# Side-chain replacements in a minibinder against a lipocalin-like protein

A tryptophan, paired with a phenylalanine on a helix, was the most distinctive residue of this site on a lipocalin-like domain-containing protein from Hanstruepera. Most of the remaining site lay on strands carrying both hydrophobic and charged side chains.

Target sequence: MKVLLSLFFTFVVISAYSQNIAIEGTYEFKLATSNAVIEDILILNADGTFTFHEYDKHEGGVPPERNTFGKGKWKLENQIVTFLVSESDIVEKYTLDFNNSKARFIVKSPRDKSDKVVPTSLKFFKSDVFWIVKRNFIKK

Starting minibinder, 65 residues: QEMSEELQLLYIHRKIRDYGEGTASKEEIDKAYSMAKKLAKNAKDEFAKSLAKNYVEIIEELLKQ

Co-folded model of the target and the binder:
């Protein structure tokens, strides 16, 4: 029984790690003109942490440029990413509280044989950071 | 000059954030709302139209609070 329990534990860890590798990476939402930019970078790290950065530039804005940051942890269950942010994550420049935010992991089905392009993405559907809801982040 | 669809969307985004943070007036968010509704109906670019529809929904939620 101890050997079987050890092998089972090892298998569970490997499976969880493989699932994280499939989704981890850098995701972007960007809209830009010559006079104004929004660039959102969401990074899901293999260690289960995340960072978020919005760069916002608008000629004539007050201030003309803004940088806003968030960080914490993420977990994936049934193609839904849940973001976890603790008090210790709200520190210095990291002011955005994504705690309990949820995004859907979107990927082309391996069974879809069509020429349809389905970019890998994360689309938020729940957040207290209200302006992120429905925003789609395309994997780089 | 007339603002491009993209510049209008960037302005609306800025006002949504400013209003939620308490640094934009009701008049400013109402202007952004009017712009977003016009874009959601009339935008030529499908991405811009879709994003504008999203902004309309966000602003409507903000104004219910």
């Amino acid at each position: 029984m101890k050997v079987l329990l050890s092998l089972f534990f090892t298998f569970v860890v490997i499976s969880a790690y493989s699932q994280n590798i499939a989704i981890e990476g850098t995701y972007e939402f960007k809209l830009a003109t010559s006079n104004a930019v929004i660039e959102d970078i969401l990074i899901l790290n293999a260690d289960g942490t995340f960072t978020f950065h919005e760069y916002d530039k608008h000629e004539g804005g007050v201030p003309p440029e803004r940088n806003t940051f968030g960080k914490g942890k993420w977990k994936l269950e049934n193609q839904i990413v849940t973001f976890l942010v603790s008090e210790s994550d709200i520190v210095e420049k990291y002011t955005l509280d994504f705690n309990n935010s949820k995004a859907r992991f979107i990927v082309k089905s391996p069974r879809d044989k069509s020429d349809k392009v389905v970019p890998t993405s994360l689309k938020f559907f729940k957040s207290d950071v209200f302006w992120i809801v429905k925003r789609n982040f395309i994997k780089k | 000059q007339e603002m491009s669809e993209e510049l209008q969307l960037l302005y609306i985004h800025r006002k949504i954030r400013d209003y939620g943070e308490g640094t934009a007036s009701k008049e400013e968010i109402d202007k952004a709302y009017s712009m977003a509704k016009k874009l959601a109906k009339n935008a030529k670019d499908e991405f811009a139209k879709s994003l504008a529809k999203n902004y309309v929904e966000i602003i409507e939620e903000l104004l219910k609070q």

Every structure and outcome described here came from computational prediction, and none was measured at the bench.

At the start, the binder's first helix lay against target Leu31, Ala36, Val37 and Ile38 and formed salt bridges with target Glu54, Asp56 and Arg66. It also reached the aromatic pair, Phe130 and Trp131. The third helix met target Phe29, Phe130 and Lys134. Each variant carried replacements in the binder and was compared with its parent, the best design up to that point.

1. The Leu7Gln/Asn54Met/Leu62Ile variant was predicted to bind more weakly than the parent. Binder Leu7 had only grazed target Thr33, Ala36 and His58, while Asn54 had rested on target Lys134 and Leu62 on target Phe130. The variant could not be placed reliably on the target, so there were no new contacts to read, and no single replacement could be blamed.

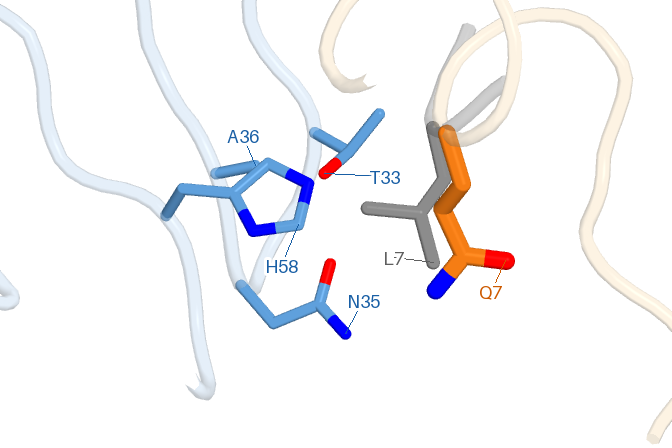
Leu7Gln near target Thr33, Ala36 and His58, with the old side chain gray, the new one orange and target residues blue. Only one of the repeated predictions is pictured each time, with dashes for its possible hydrogen bonds; the text goes by what most predictions agree on, which may be fewer bonds.

2. If tested, Glu21Tyr/Asn54Asp would be expected to come out ahead of the parent. Binder Glu21 had formed a salt bridge with target Arg66; Tyr21 instead lay against target Phe130 and Trp131 and hydrogen-bonded to the tryptophan. Binder Asp54 kept the contact with target Lys134. An aromatic ring beside aromatics and a negative charge beside lysine were both plausible gains, though their shares could not be separated. Both were carried forward.

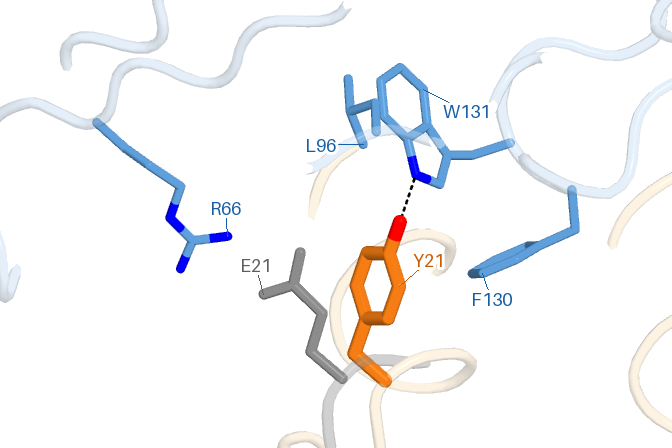
Glu21Tyr with target Arg66, Phe130 and Trp131.

3. With Asp54Ser/Leu62Phe on the binder, predicted affinity decreased relative to the parent. The old side chains had touched target Lys134 and Phe130, respectively, and the variant gave no trustworthy arrangement of the complex. Either the lost charge or the bulkier ring might have been responsible. Neither replacement was kept.

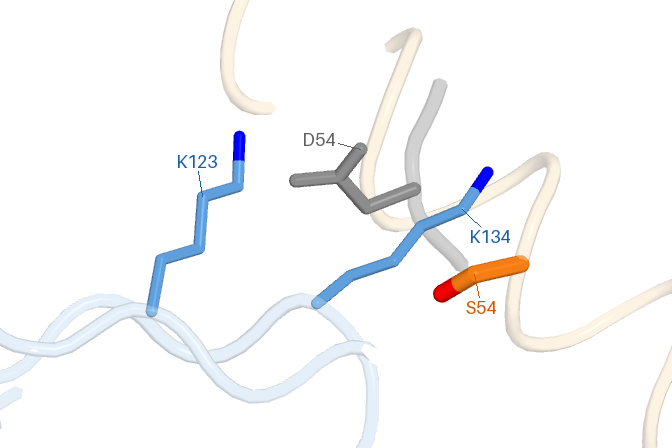
Asp54Ser with target Lys123 and Lys134.

4. For Leu51Gln, the computed verdict was an impaired binder. Glutamine still touched target Phe29, as leucine had, and binder Phe47 gained a contact with target Leu31. A polar amide probably made a poorer partner for this hydrophobic surface, since it would shed water with little hydrogen bonding in return. Leucine stayed.

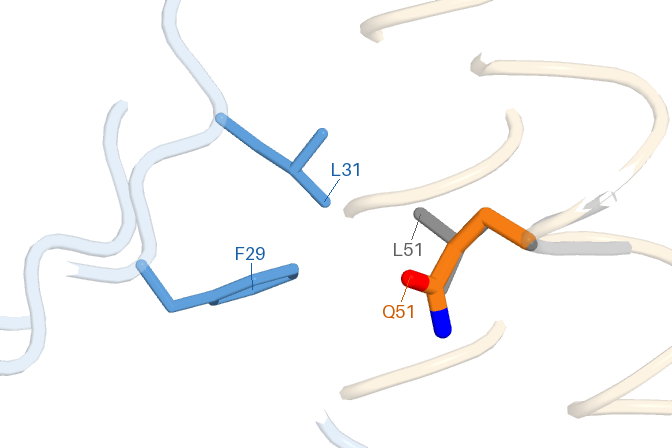
Leu51Gln with target Phe29 and Leu31.

5. With Asp54Gln in place, the binder was predicted to underperform the parent. Aspartate had lain against target Lys134, whereas the glutamine variant had no dependable placement. Because this replacement came alone, it suggested that a short, negatively charged side chain suited this lysine-bearing patch better than a longer, neutral one. Aspartate was retained.

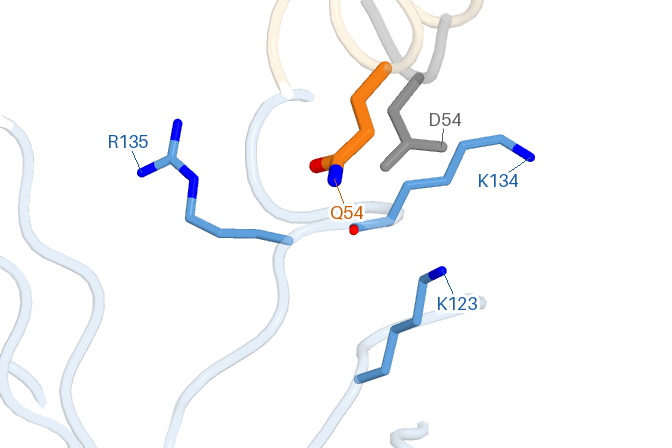
Asp54Gln with target Lys123, Lys134 and Arg135.

6. The modelled binding of the Leu10Asp variant was far weaker than that of the parent. Binder Leu10 had nestled among target Leu31, Ala32, Ala36, Val37 and Ile38, and with aspartate no convincing complex emerged. The likely cause was the cost of burying a charge among nonpolar side chains. The variant was discarded.

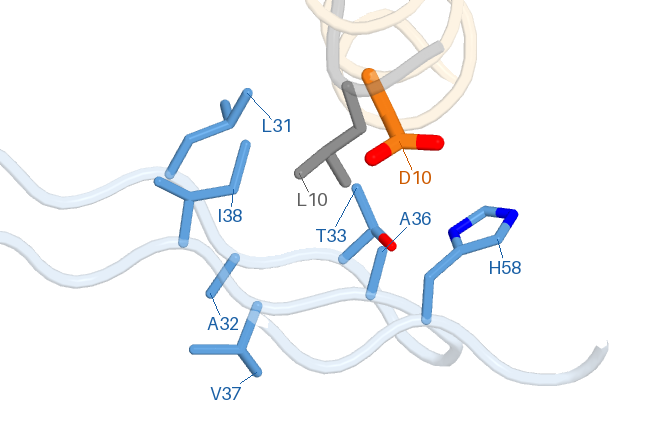
Leu10Asp with target Leu31, Ala32, Ala36, Val37 and Ile38.

7. In a test, Ile16Phe would be expected to finish about level with the parent. Both side chains lay against target Phe130 and Trp131. Elsewhere, binder Ile58 gained a contact with target Lys134, and binder His13 lost its hydrogen bond to target Glu54. The aromatic pair apparently accepted either hydrophobic shape, and isoleucine remained.

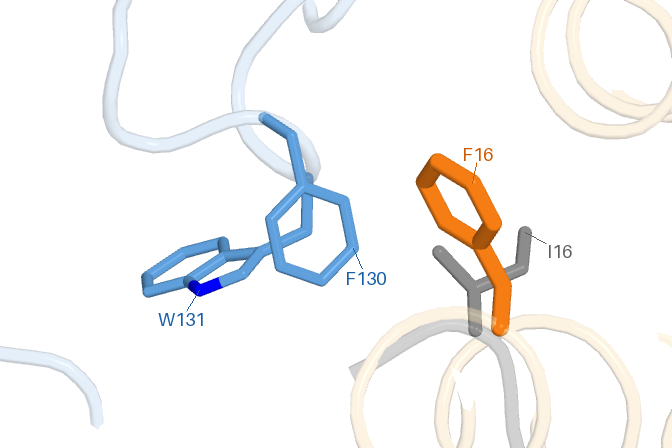
Ile16Phe with target Phe130 and Trp131.

8. With Leu10Pro on the binder, computed affinity increased relative to the parent. Proline kept target Leu31 and Ala36, gave up Ala32, Val37 and Ile38, and added Thr33 and a backbone hydrogen bond to target His58. Binder Arg14 moved its hydrogen bond from the backbone of target Lys57 to that of Pro63, and binder Arg17 lost a salt bridge with target Asp56. Proline is nonpolar but usually strains a helix, and these contacts did not clearly explain the gain. It was carried forward.

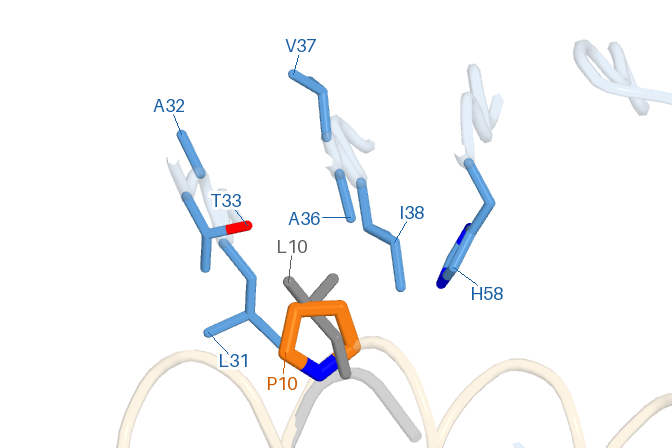
Leu10Pro with target Leu31, Thr33, Ala36, Ile38 and His58.

9. For Arg17Lys, the predicted verdict was an improved binder. Lysine preserved the salt bridge with target Glu54 and the contact with target Trp131, but dropped arginine's hydrogen bond to target Thr68. Binder Pro10 also lost its bond to target His58. No new contact accounted for the result, though the slimmer cation may have fitted more easily. Lysine joined the parent.

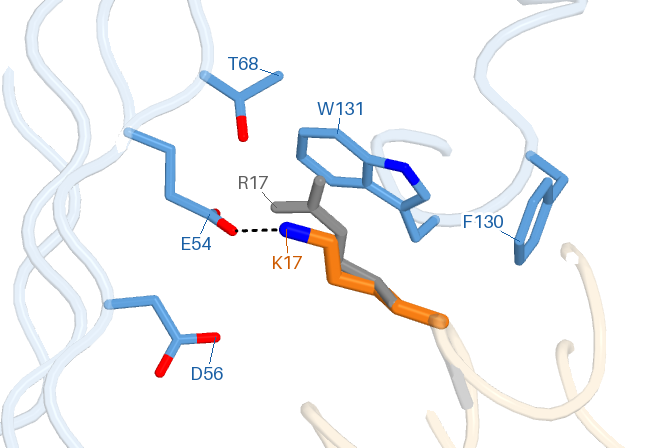
Arg17Lys with target Glu54, Thr68 and Trp131.

10. With Glu6Met in place, the binder underperformed the parent in the prediction. Glutamate had leaned on target Thr33, while methionine only brushed Thr33 and Leu31. Binder Pro10 gained a contact with target Ile38, but the new hydrophobic side chain seemed to find too little surface to cover. Glutamate stayed.

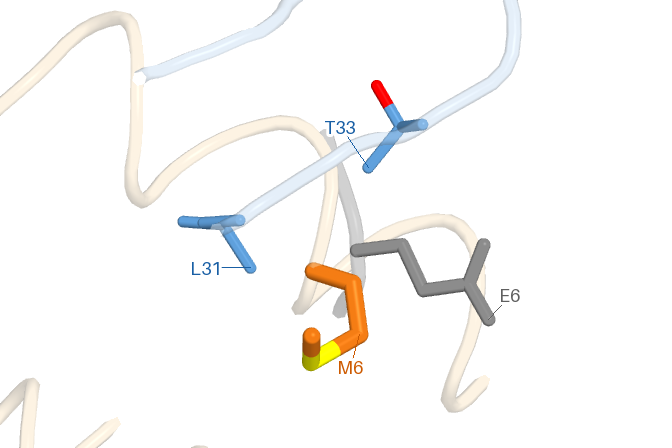
Glu6Met with target Leu31 and Thr33.

11. Binding of the Arg14Lys variant was computed to be weaker than that of the parent. Arginine had formed a salt bridge with target Asp56, hydrogen-bonded to the backbone of target Pro63, and touched target His58 and the like-charged Arg66. Lysine kept only His58, and binder Asp18 lost its salt bridge with target Arg66. Arginine's reach and broad hydrogen-bonding group probably mattered beyond its charge, and it was retained.

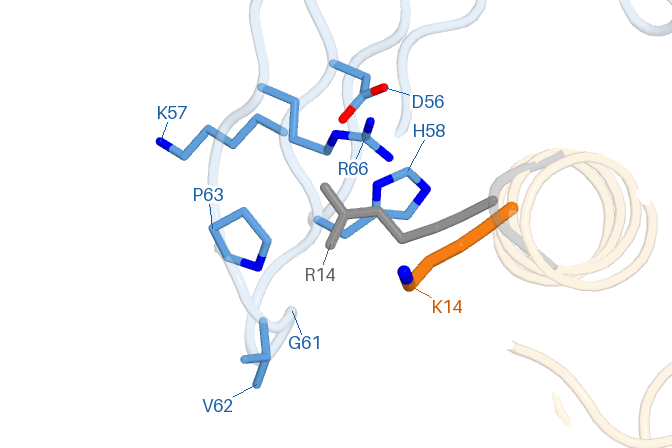
Arg14Lys with target Asp56, His58, Pro63 and Arg66.

12. If tested, Leu51Phe would be expected to fall far behind the parent. Phenylalanine touched target Phe29 just as leucine had, and binder Arg14 lost its contact with target His58. So small a change in contacts did not explain so large a drop. Together with the glutamine result, it suggested that binder position 51 needed leucine's shape as well as its hydrophobicity. The parent stood.

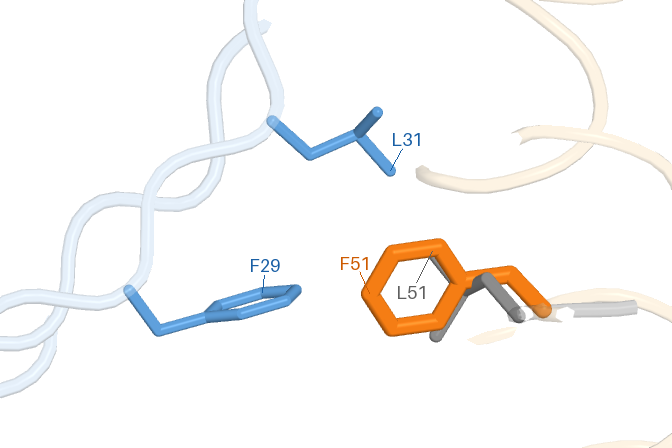
Leu51Phe with target Phe29 and Leu31.

13. With Leu7Ser/Leu62Tyr on the binder, predicted affinity fell below the parent's. Binder Ser7 exchanged leucine's packing against target Asn35 for a hydrogen bond, and Tyr62 stayed on target Phe130. Binder Ile58 also reached that ring, while Leu9 lost target Leu31. Lost packing along the first helix may have outweighed the gains, but neither replacement was isolated. Both were dropped.

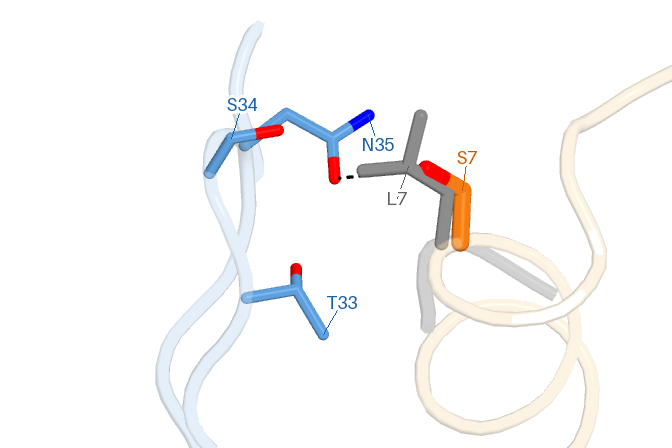
Leu7Ser with target Thr33, Ser34 and Asn35.

14. For Pro10Ile, the computed verdict was an improved binder. Proline had been touching target Leu31 and Ala36; isoleucine kept these and extended to Val37 and Ile38. Binder Glu6 also gained target Leu31. Isoleucine plausibly filled the hydrophobic patch better and was easier on the helix. Leucine had covered similar ground yet trailed proline in an earlier parent, so exact shape probably counted too. Isoleucine was carried forward.

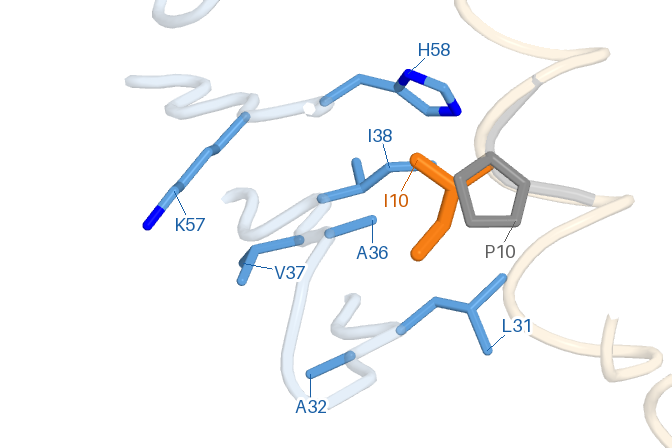
Pro10Ile with target Leu31, Ala36, Val37 and Ile38.

15. With His13Ala/Lys17Arg/Tyr21Glu in place, the binder was predicted to roughly match the parent. Alanine gave up histidine's hydrogen bonds to target Glu54 and Arg135 and most of its contact with target Ile38. Binder Arg17 kept the salt bridge to target Glu54, lost that to Asp56 and hydrogen-bonded to Thr68. Binder Glu21 merely skimmed target Trp131, where tyrosine had engaged the whole aromatic pair. The contacts did not explain the tie, which may have hidden opposing effects. The parent was unchanged.

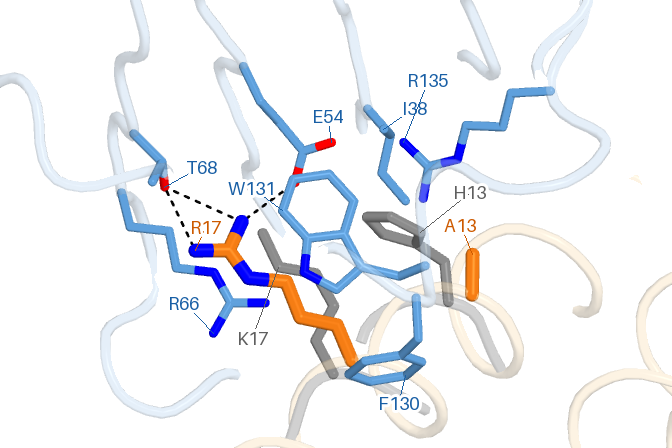
Lys17Arg and His13Ala with target Ile38, Glu54, Thr68, Trp131 and Arg135.

16. The modelled binding of the His13Ala/Phe47Tyr/Ile58Leu variant was stronger than that of the parent. Alanine again surrendered histidine's hydrogen bonds, and binder Tyr47 made no lasting contact where phenylalanine had grazed target Phe29 and Leu31. Binder Leu58, however, settled against target Val133 and Lys134, whereas isoleucine had scarcely reached Phe130 and Val133. Binder Glu6 also gained a hydrogen bond to the backbone of target Ala32. Closer packing of the third helix was one possible reason, although no replacement could be credited alone. All three were kept.

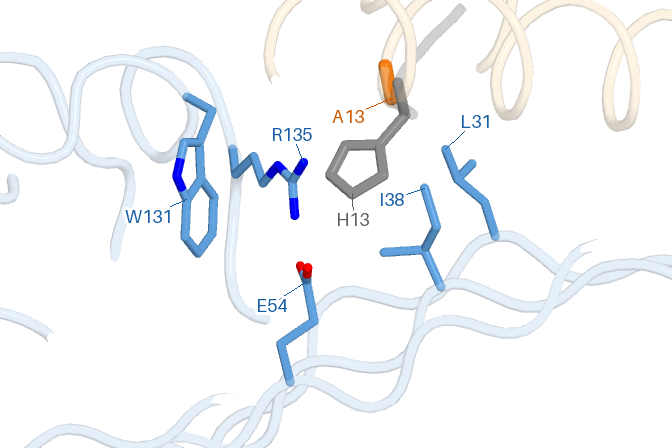
His13Ala with target Ile38, Glu54 and Arg135.

17. In a test, Leu7His/Lys17Met would be expected to trail the parent. Histidine touched target Thr33, as leucine had. Methionine lay against target Ile38, Glu54, Asp56 and Trp131 but could not reproduce lysine's salt bridge, and binder Tyr21 lost target Phe130. Depriving target Glu54 of its positive partner was a likely cost, though the histidine might have contributed. Neither was adopted.

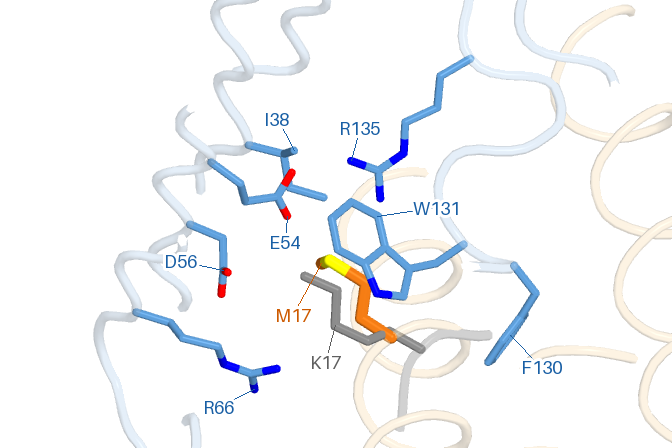
Lys17Met with target Ile38, Glu54, Asp56 and Trp131.

18. With Asp54Tyr on the binder, predicted affinity decreased sharply relative to the parent. In this parent, aspartate had formed a salt bridge with target Lys123 while touching Lys134. Tyrosine lay on target Val133 and Lys134 without that bridge. Binder Glu57 lost its salt bridge with target Lys134 and binder Leu58 lost target Val133, although Tyr47 gained target Phe29 and Asn136. The large neutral ring probably both removed a useful charge and displaced its neighbours. Aspartate stayed.

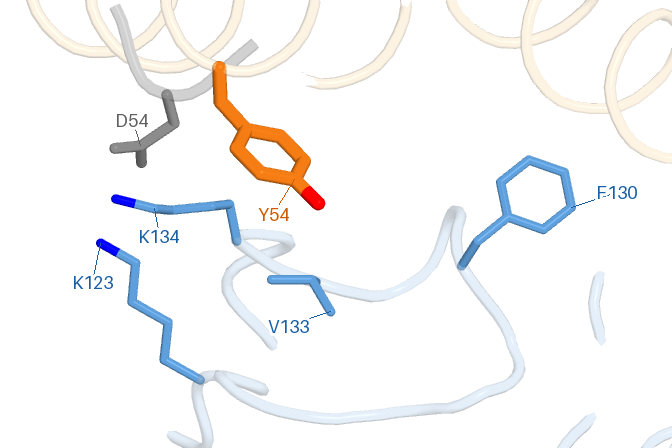
Asp54Tyr with target Lys123, Val133 and Lys134.

The best design overall was variant 16, which differed from the start by Leu10Ile/His13Ala/Arg17Lys/Glu21Tyr/Phe47Tyr/Asn54Asp/Ile58Leu. It was predicted to bind far better than the starting design, and its interface was modelled with confidence.

Final sequence: QEMSEELQLIYIARKIKDYGYGTASKEEIDKAYSMAKKLAKNAKDEYAKSLAKDYVELIEELLKQ

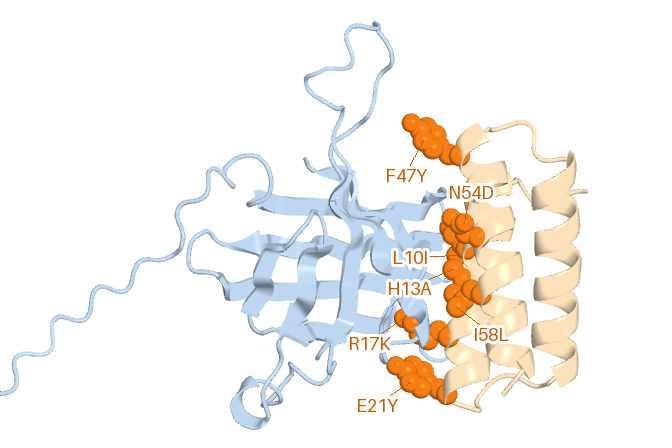
The whole final complex, with the target pale blue, the binder pale orange and side chains that differ from the start as orange spheres.

On the binder's first helix, the predictions favored a nonpolar residue at position 10, best of all isoleucine, against target Leu31, Ala36 and Ile38, with Glu6 nearby at target Ala32 and Thr33. They favored distinct cations opposite the target's acids: arginine at 14 for Asp56 and lysine at 17 for Glu54. Target Phe130 and Trp131 accepted isoleucine or phenylalanine at binder position 16 and were also met by Tyr21, whose contribution was never isolated.

On the third helix, the predictions favored leucine at 51 against target Phe29 and Leu31, and aspartate at 54 beside target Lys123 and Lys134. Binder Leu58 and Leu62 completed the packing on target Val133 and Phe130, with support only from combined replacements. The clearest things to avoid in the binder were a negative charge at 10 and aromatic bulk at 51 or 54, followed by glutamine at either of those two positions, lysine at 14 and methionine at 6.